Q: The target is a fungal N-terminal domain-containing protein from leotiomyceta.

Target: MSFGFSSGNFIAAIELANRIRKEFVNAPGQFKAISDEVRGLSITLQDIDINLSDHELNDQQQIRLQEISSSCRNVLNELEETARKYQVLEYKGGSLSIKAKRVWKRLNLEPEDIRKLRDRITSNVLLLSTFLGEISSQIITEAKRGIDQLNQKQNDQE

Starting binder: DRDDEIAELIRRILERLFEIDPELGALLQALLKIFASGDDSELEAFFDDNDDFLDAAFAVLDNSDEFDDEERRYAKRLLRAFAGMRRDFRARQ

Predicted starting complex, target first:
Amino acid sequence: MSFGFSSGNFIAAIELANRIRKEFVNAPGQFKAISDEVRGLSITLQDIDINLSDHELNDQQQIRLQEISSSCRNVLNELEETARKYQVLEYKGGSLSIKAKRVWKRLNLEPEDIRKLRDRITSNVLLLSTFLGEISSQIITEAKRGIDQLNQKQNDQE
Amino acid sequence: DRDDEIAELIRRILERLFEIDPELGALLQALLKIFASGDDSELEAFFDDNDDFLDAAFAVLDNSDEFDDEERRYAKRLLRAFAGMRRDFRARQ
């Protein structure tokens, strides 16, 4: 049954992704890509939610989606924590972005930590997209077999 | 058996749709026949000729009491899969 799955954890991941995307809308250039990537993650999560609202997952599929959902939430929380560190030096865009760039350089903070988080976001999008493709293929295969069976029964009754 | 369950579910969905809107019922039946044949060219032509079918079918599913919960859920899954196929055809153009 898909009851408990399509609600709590997964909806929380969607809501978290949307909130974080909004936080990065006015970020300086080096953080702008994050907003786009989080938007991609949010769209992918919503696509799965739509398909799952009317689809029963087997036990393995439920476990896998729960794992991916948890991974998504973990990376998003970590990204938010990292962004807060930079937001102390960033004032909703504008002229303060120059100051943030200078403090970044002085603190010897490399975008490596940010790049690793972006890579994890992209990896989670790929995992979710692969999962959605598996569900779609399963639905298509199942339906074709059912239609073939229905046609056979009708022919036998003639 | 799972195939028997799906076959019966599809049969009931067709029956309900024919009761509500015989033209949509006939279109779904034609779509299912084309889909089962495996003829992608004919399937693409069906979507081109009946561009509004999927939206109309979703509207019936959302607004009709004739479907039980299982029928409605499966019909929506099936229509979403077809919508994906239509989107894929158009992306190749």

A: All structures and binding effects here are predictions; none are measurements.

Q: Binder R73, in helix 5, rests against target D54. Is predicted binding lower or higher after R73M?

A: Essentially the same, so the starting design remains the reference. The methionine only grazes target S53, suggesting that the arginine's contact is dispensable.

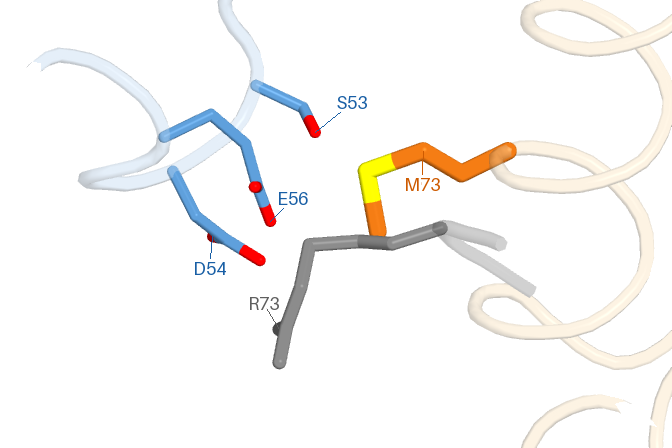
R73M beside target S53, D54 and E56, with the old side chain gray, the new orange and target residues blue. Each close-up shows one of several predicted models, with close polar atoms joined by dashes; the text counts only contacts that most of the models share.

Q: Binder D1 has no steady contact, Y74 grazes target I139, E142 and A143, and binder A81 meets target I139 and I140. How does D1H+Y74R+A81Y fare against the reference?

A: Far worse in prediction, with no reliable binding arrangement. Tyrosine may crowd the isoleucines, but the replacements cannot be judged separately.

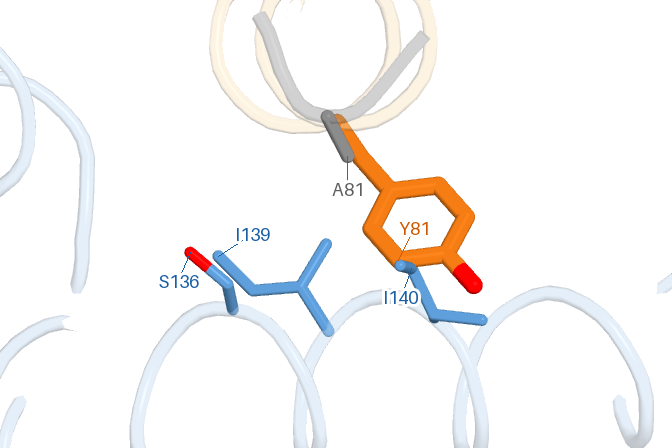
A81Y overlaid on the reference pose, near target S136, I139 and I140.

Q: R73N+Y74N changes the neighbors facing target D54 and I139. Is it a poorer binder than the reference?

A: Yes, it is predicted to be far poorer, and cannot be placed confidently. Since position 73 tolerates methionine, losing the tyrosine or weakening the helix with two asparagines may be responsible.

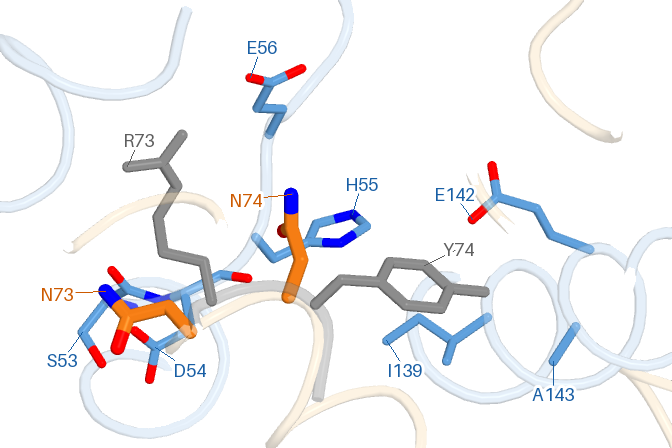
R73N+Y74N overlaid on the reference pose, near target D54, I139 and E142.

Q: Binder K33, in helix 2, has no steady contact, while loop residue F35 touches target I140, A143, K144 and I147. Is modelled binding lower or higher after K33Q+F35P?

A: Higher, and this becomes the reference. Q33 meets target I147, P35 makes no lasting contact, and binder L31 gains a backbone hydrogen bond to target K144. Binder D3 also forms a salt bridge with target R145. The loop may settle more favorably, though neither replacement earns the credit alone.

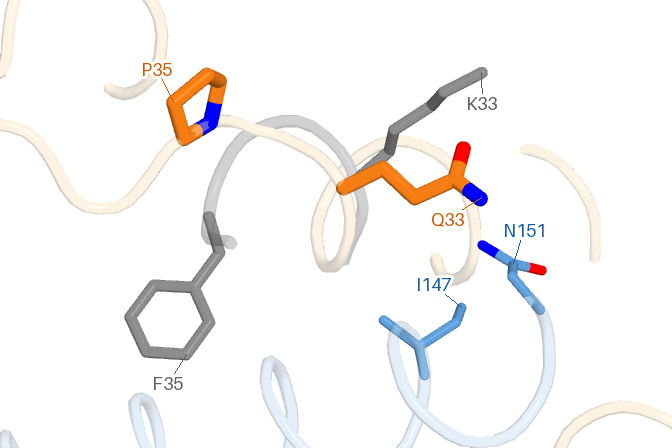
K33Q+F35P near target I147 and N151, with the old binder overlaid on the new pose.

Q: How does P35L, replacing that noncontacting proline, fare?

A: About equally in prediction, so proline stays. Leucine reaches target I140, but backbone hydrogen bonds to target K144 disappear, perhaps offsetting the gain.

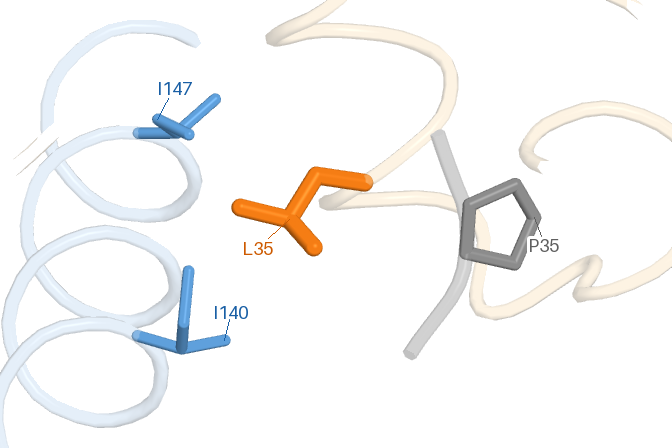
P35L beside target I140 and I147.

Q: In binder helix 1, D4 bonds with target Q149 and K153, A7 lies against target G146, Q149 and L150, and L14 grazes target I147. Is D4K+A7P+L14K a poorer binder?

A: Yes, it is predicted to be poorer. P7 keeps alanine's contacts, but neither lysine engages, and salt bridges to target E142 and R145 vanish. Proline may distort the helix, or the new charges may be unsuitable.

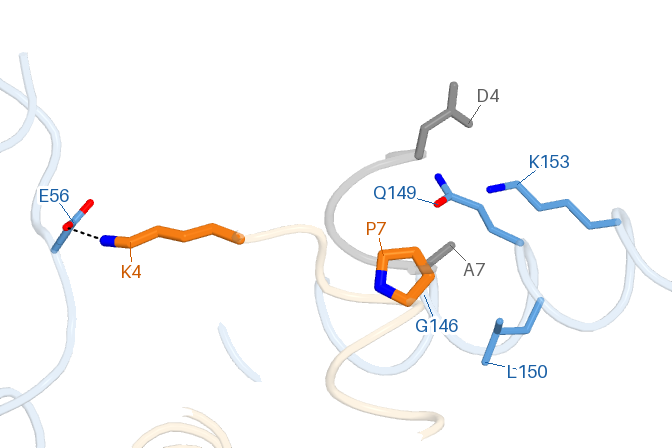
D4K+A7P beside target G146, Q149, L150 and K153.

Q: Binder D1 is terminal, without a steady partner. Is expected binding lower or higher after D1S?

A: Neither, and D1 stays. Serine also makes no steady contact, so this position probably matters little.

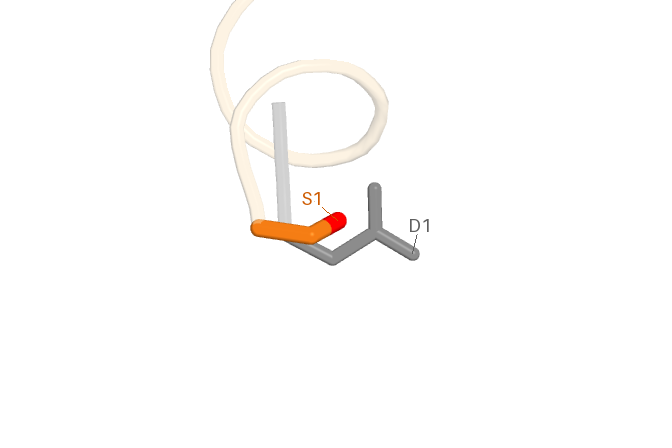
D1S, with no target residue close enough to draw.

Q: How does L14Y fare, replacing the leucine that skims target I147?

A: Far worse in prediction, with no dependable pose. So slight a contact hardly explains this; the larger ring may disrupt the binder's own packing.

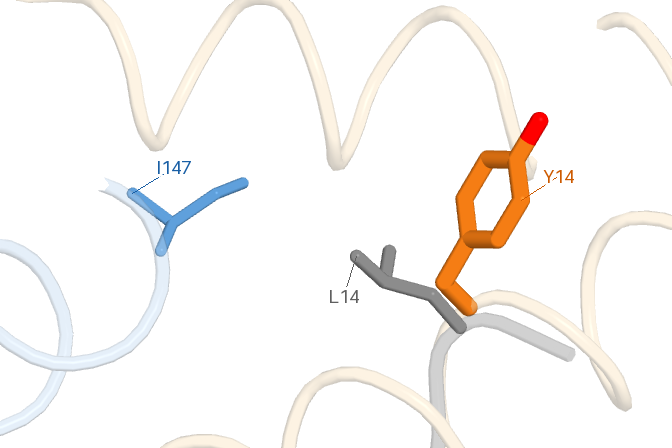
L14Y overlaid on the reference pose, near target I147.

Q: Binder D4 has a hydrogen bond to target Q149 and a salt bridge to target K153. Is D4E a poorer binder?

A: No, it is predicted to be equivalent, and D4 stays. Glutamate only brushes Q149, suggesting that those polar bonds contribute little.

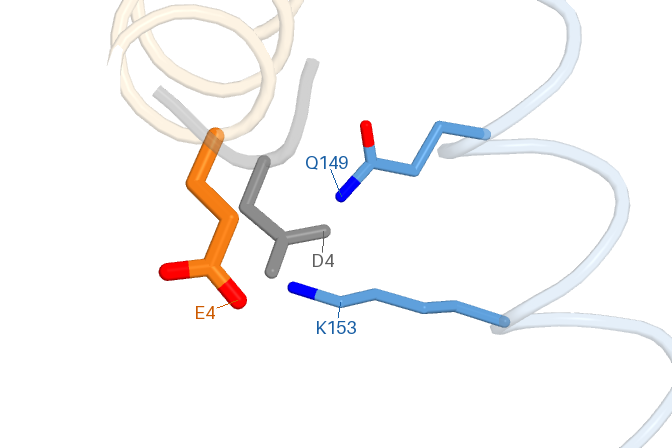
D4E beside target Q149 and K153.

Q: Is computed binding lower or higher after L14K alone, at the leucine bordering target I147?

A: Much lower. Lysine makes no steady contact, and binder L31 and L32 lose backbone hydrogen bonds to target K144. Together with the tyrosine result, this suggests that leucine supports the fold. The contacts do not explain why D4K+A7P+L14K suffers less.

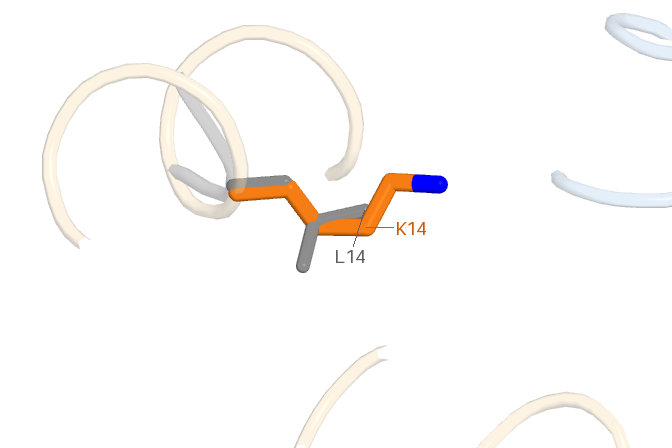
L14K with the old binder overlaid on the new pose and no target residue close enough to draw.

Q: In binder helix 5, L78 nestles against target I139, I140 and A143, and R80 touches target N51. How does L78Y+R80L fare?

A: The prediction is far worse, with no trustworthy pose. Tyrosine may overfill the hydrophobic patch, though losing arginine near a polar surface could also matter.

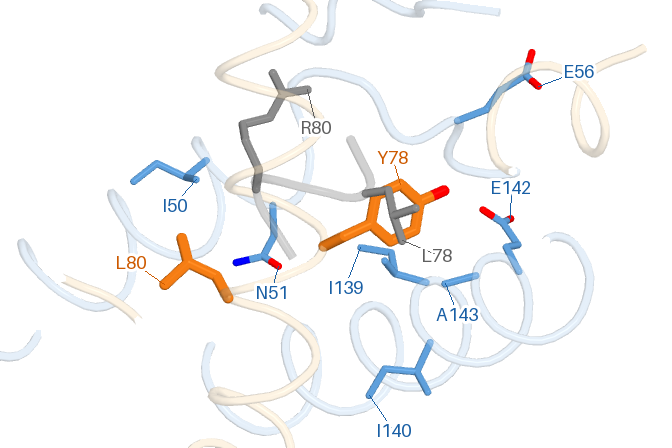
L78Y+R80L beside target N51, I139, I140 and A143.

Q: Binder A7 touches target G146, Q149 and L150, while F82 in helix 5 touches target I140. Is A7T+F82Y a poorer binder?

A: No, its modelled binding is equivalent, and the reference stands. Both keep their contacts, and T7 adds a hydrogen bond to target Q149. There seems to be room for both hydroxyls, without net benefit.

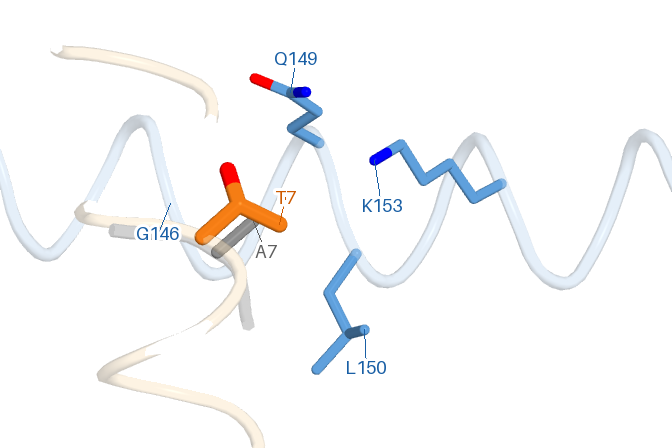
A7T beside target G146, Q149 and L150.

Q: Binder I6 touches target E142, loop residue A36 grazes target K144, and R77 in helix 5 meets target E56 and I139. Is predicted binding lower or higher after I6V+A36G+R77A?

A: Higher, so all three enter the reference. V6 and G36 keep the same partners, while A77 rests against target D54. Smaller side chains may allow a closer fit, but their contributions are not separated.

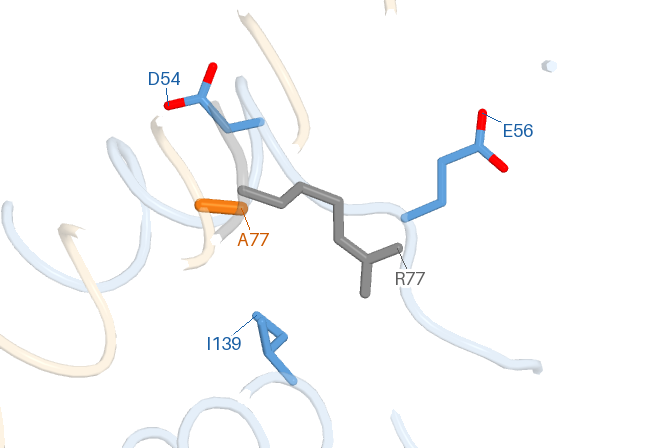
R77A beside target D54, E56 and I139.

Q: Binder G84, in helix 5, has no steady contact. How does G84A fare?

A: Better in prediction, and it is carried forward. The new methyl group meets target L132, and binder A81 gains contact with target I139. Alanine probably extends the hydrophobic surface while steadying the helix.

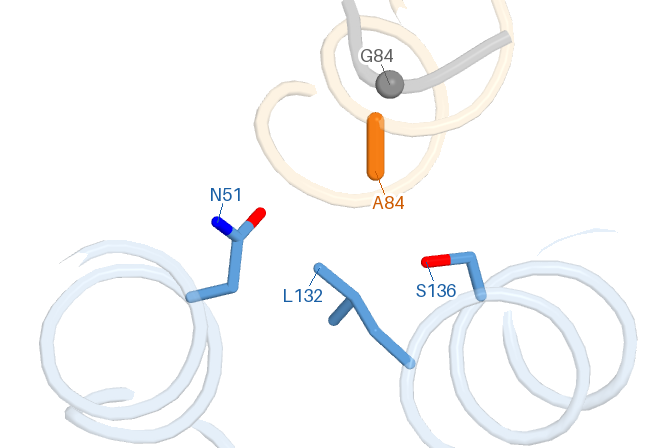
G84A beside target N51, L132 and S136.

Q: Binder L32, in helix 2, sits against target A143 and I147. Is L32Y a poorer binder?

A: Yes, it is expected to be far poorer, and no convincing pose emerges. This nonpolar site probably cannot accommodate a larger ring with a polar tip.

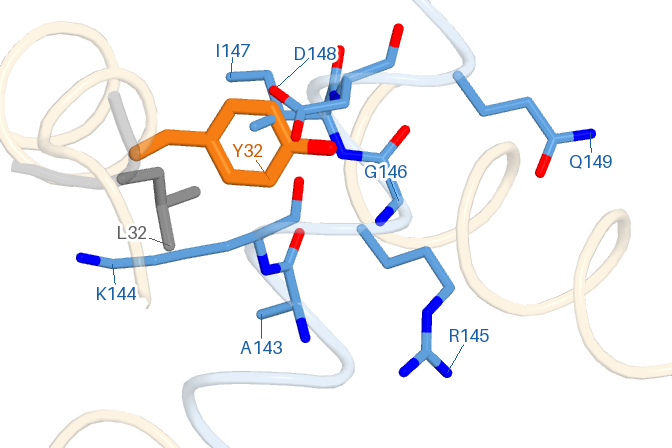
L32Y overlaid on the reference pose, near target A143, K144 and I147.

Q: Binder I10, in helix 1, contacts target A143 and L150. Is modelled binding lower or higher after I10M?

A: Essentially the same, so isoleucine stays. Methionine keeps target A143 and trades L150 for I147, apparently an even hydrophobic exchange.

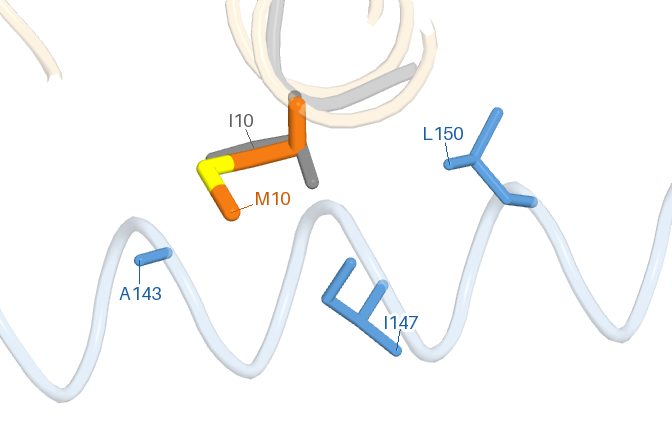
I10M beside target A143, I147 and L150.

Q: Binder A77 lies against target D54. How does A77H fare?

A: Worse in prediction. Histidine hydrogen bonds to the backbone of target D54 and touches H55 and I139, but binder L78 loses target I139 and binder R80 loses target N51. Its bulk may displace more useful contacts, consistent with the earlier gain when R77 shrinks.

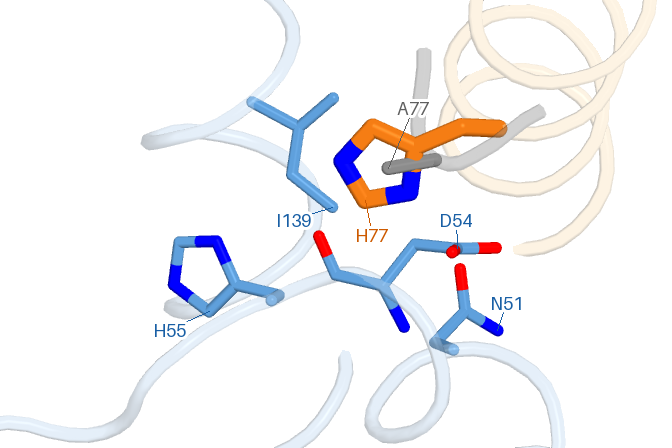
A77H beside target N51, D54, H55 and I139.

Q: Which design comes out best overall?

A: The one carrying I6V+K33Q+F35P+A36G+R77A+G84A, predicted to bind far better than the start, with a confidently modelled interface.

Final binder: DRDDEVAELIRRILERLFEIDPELGALLQALLQIPGSGDDSELEAFFDDNDDFLDAAFAVLDNSDEFDDEERRYAKALLRAFAAMRRDFRARQ

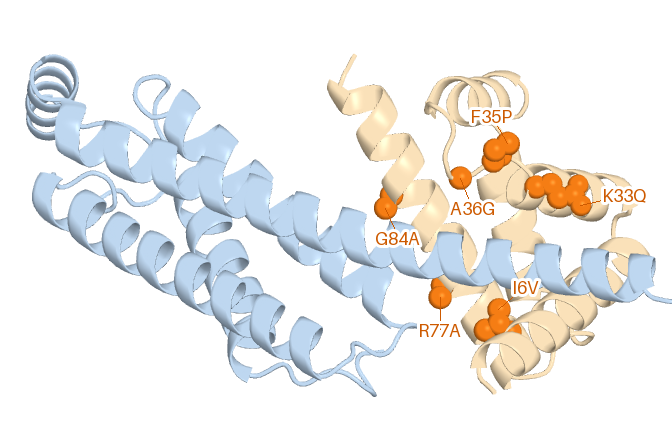
The final complex, with the target pale blue, the binder pale orange and changed side chains as orange spheres.

Q: What does this target want from a binder?

A: The predictions favor closely fitted nonpolar side chains along the target helix from L132 to L150. Binder L32 and L78 cover target I139, I140, A143 and I147, supported by binder I10, F82 and M85. Alanine suits binder positions 77 and 84, and probably 81, while leucine at 14 appears to support the fold.

Around this core, binder R2, D3, R80 and R87 form salt bridges with target E142, R145, D54 and D47 respectively, and the binder's loop backbone hydrogen bonds to target K144. Binder positions 1, 4, 10, 35 and 73 tolerate some variation.

The predictions disfavor tyrosine at 14 or 32, lysine at 14 and histidine at 77. Tyrosine at 78 or 81 and loss of Y74 also look risky, though that evidence comes only from combined replacements.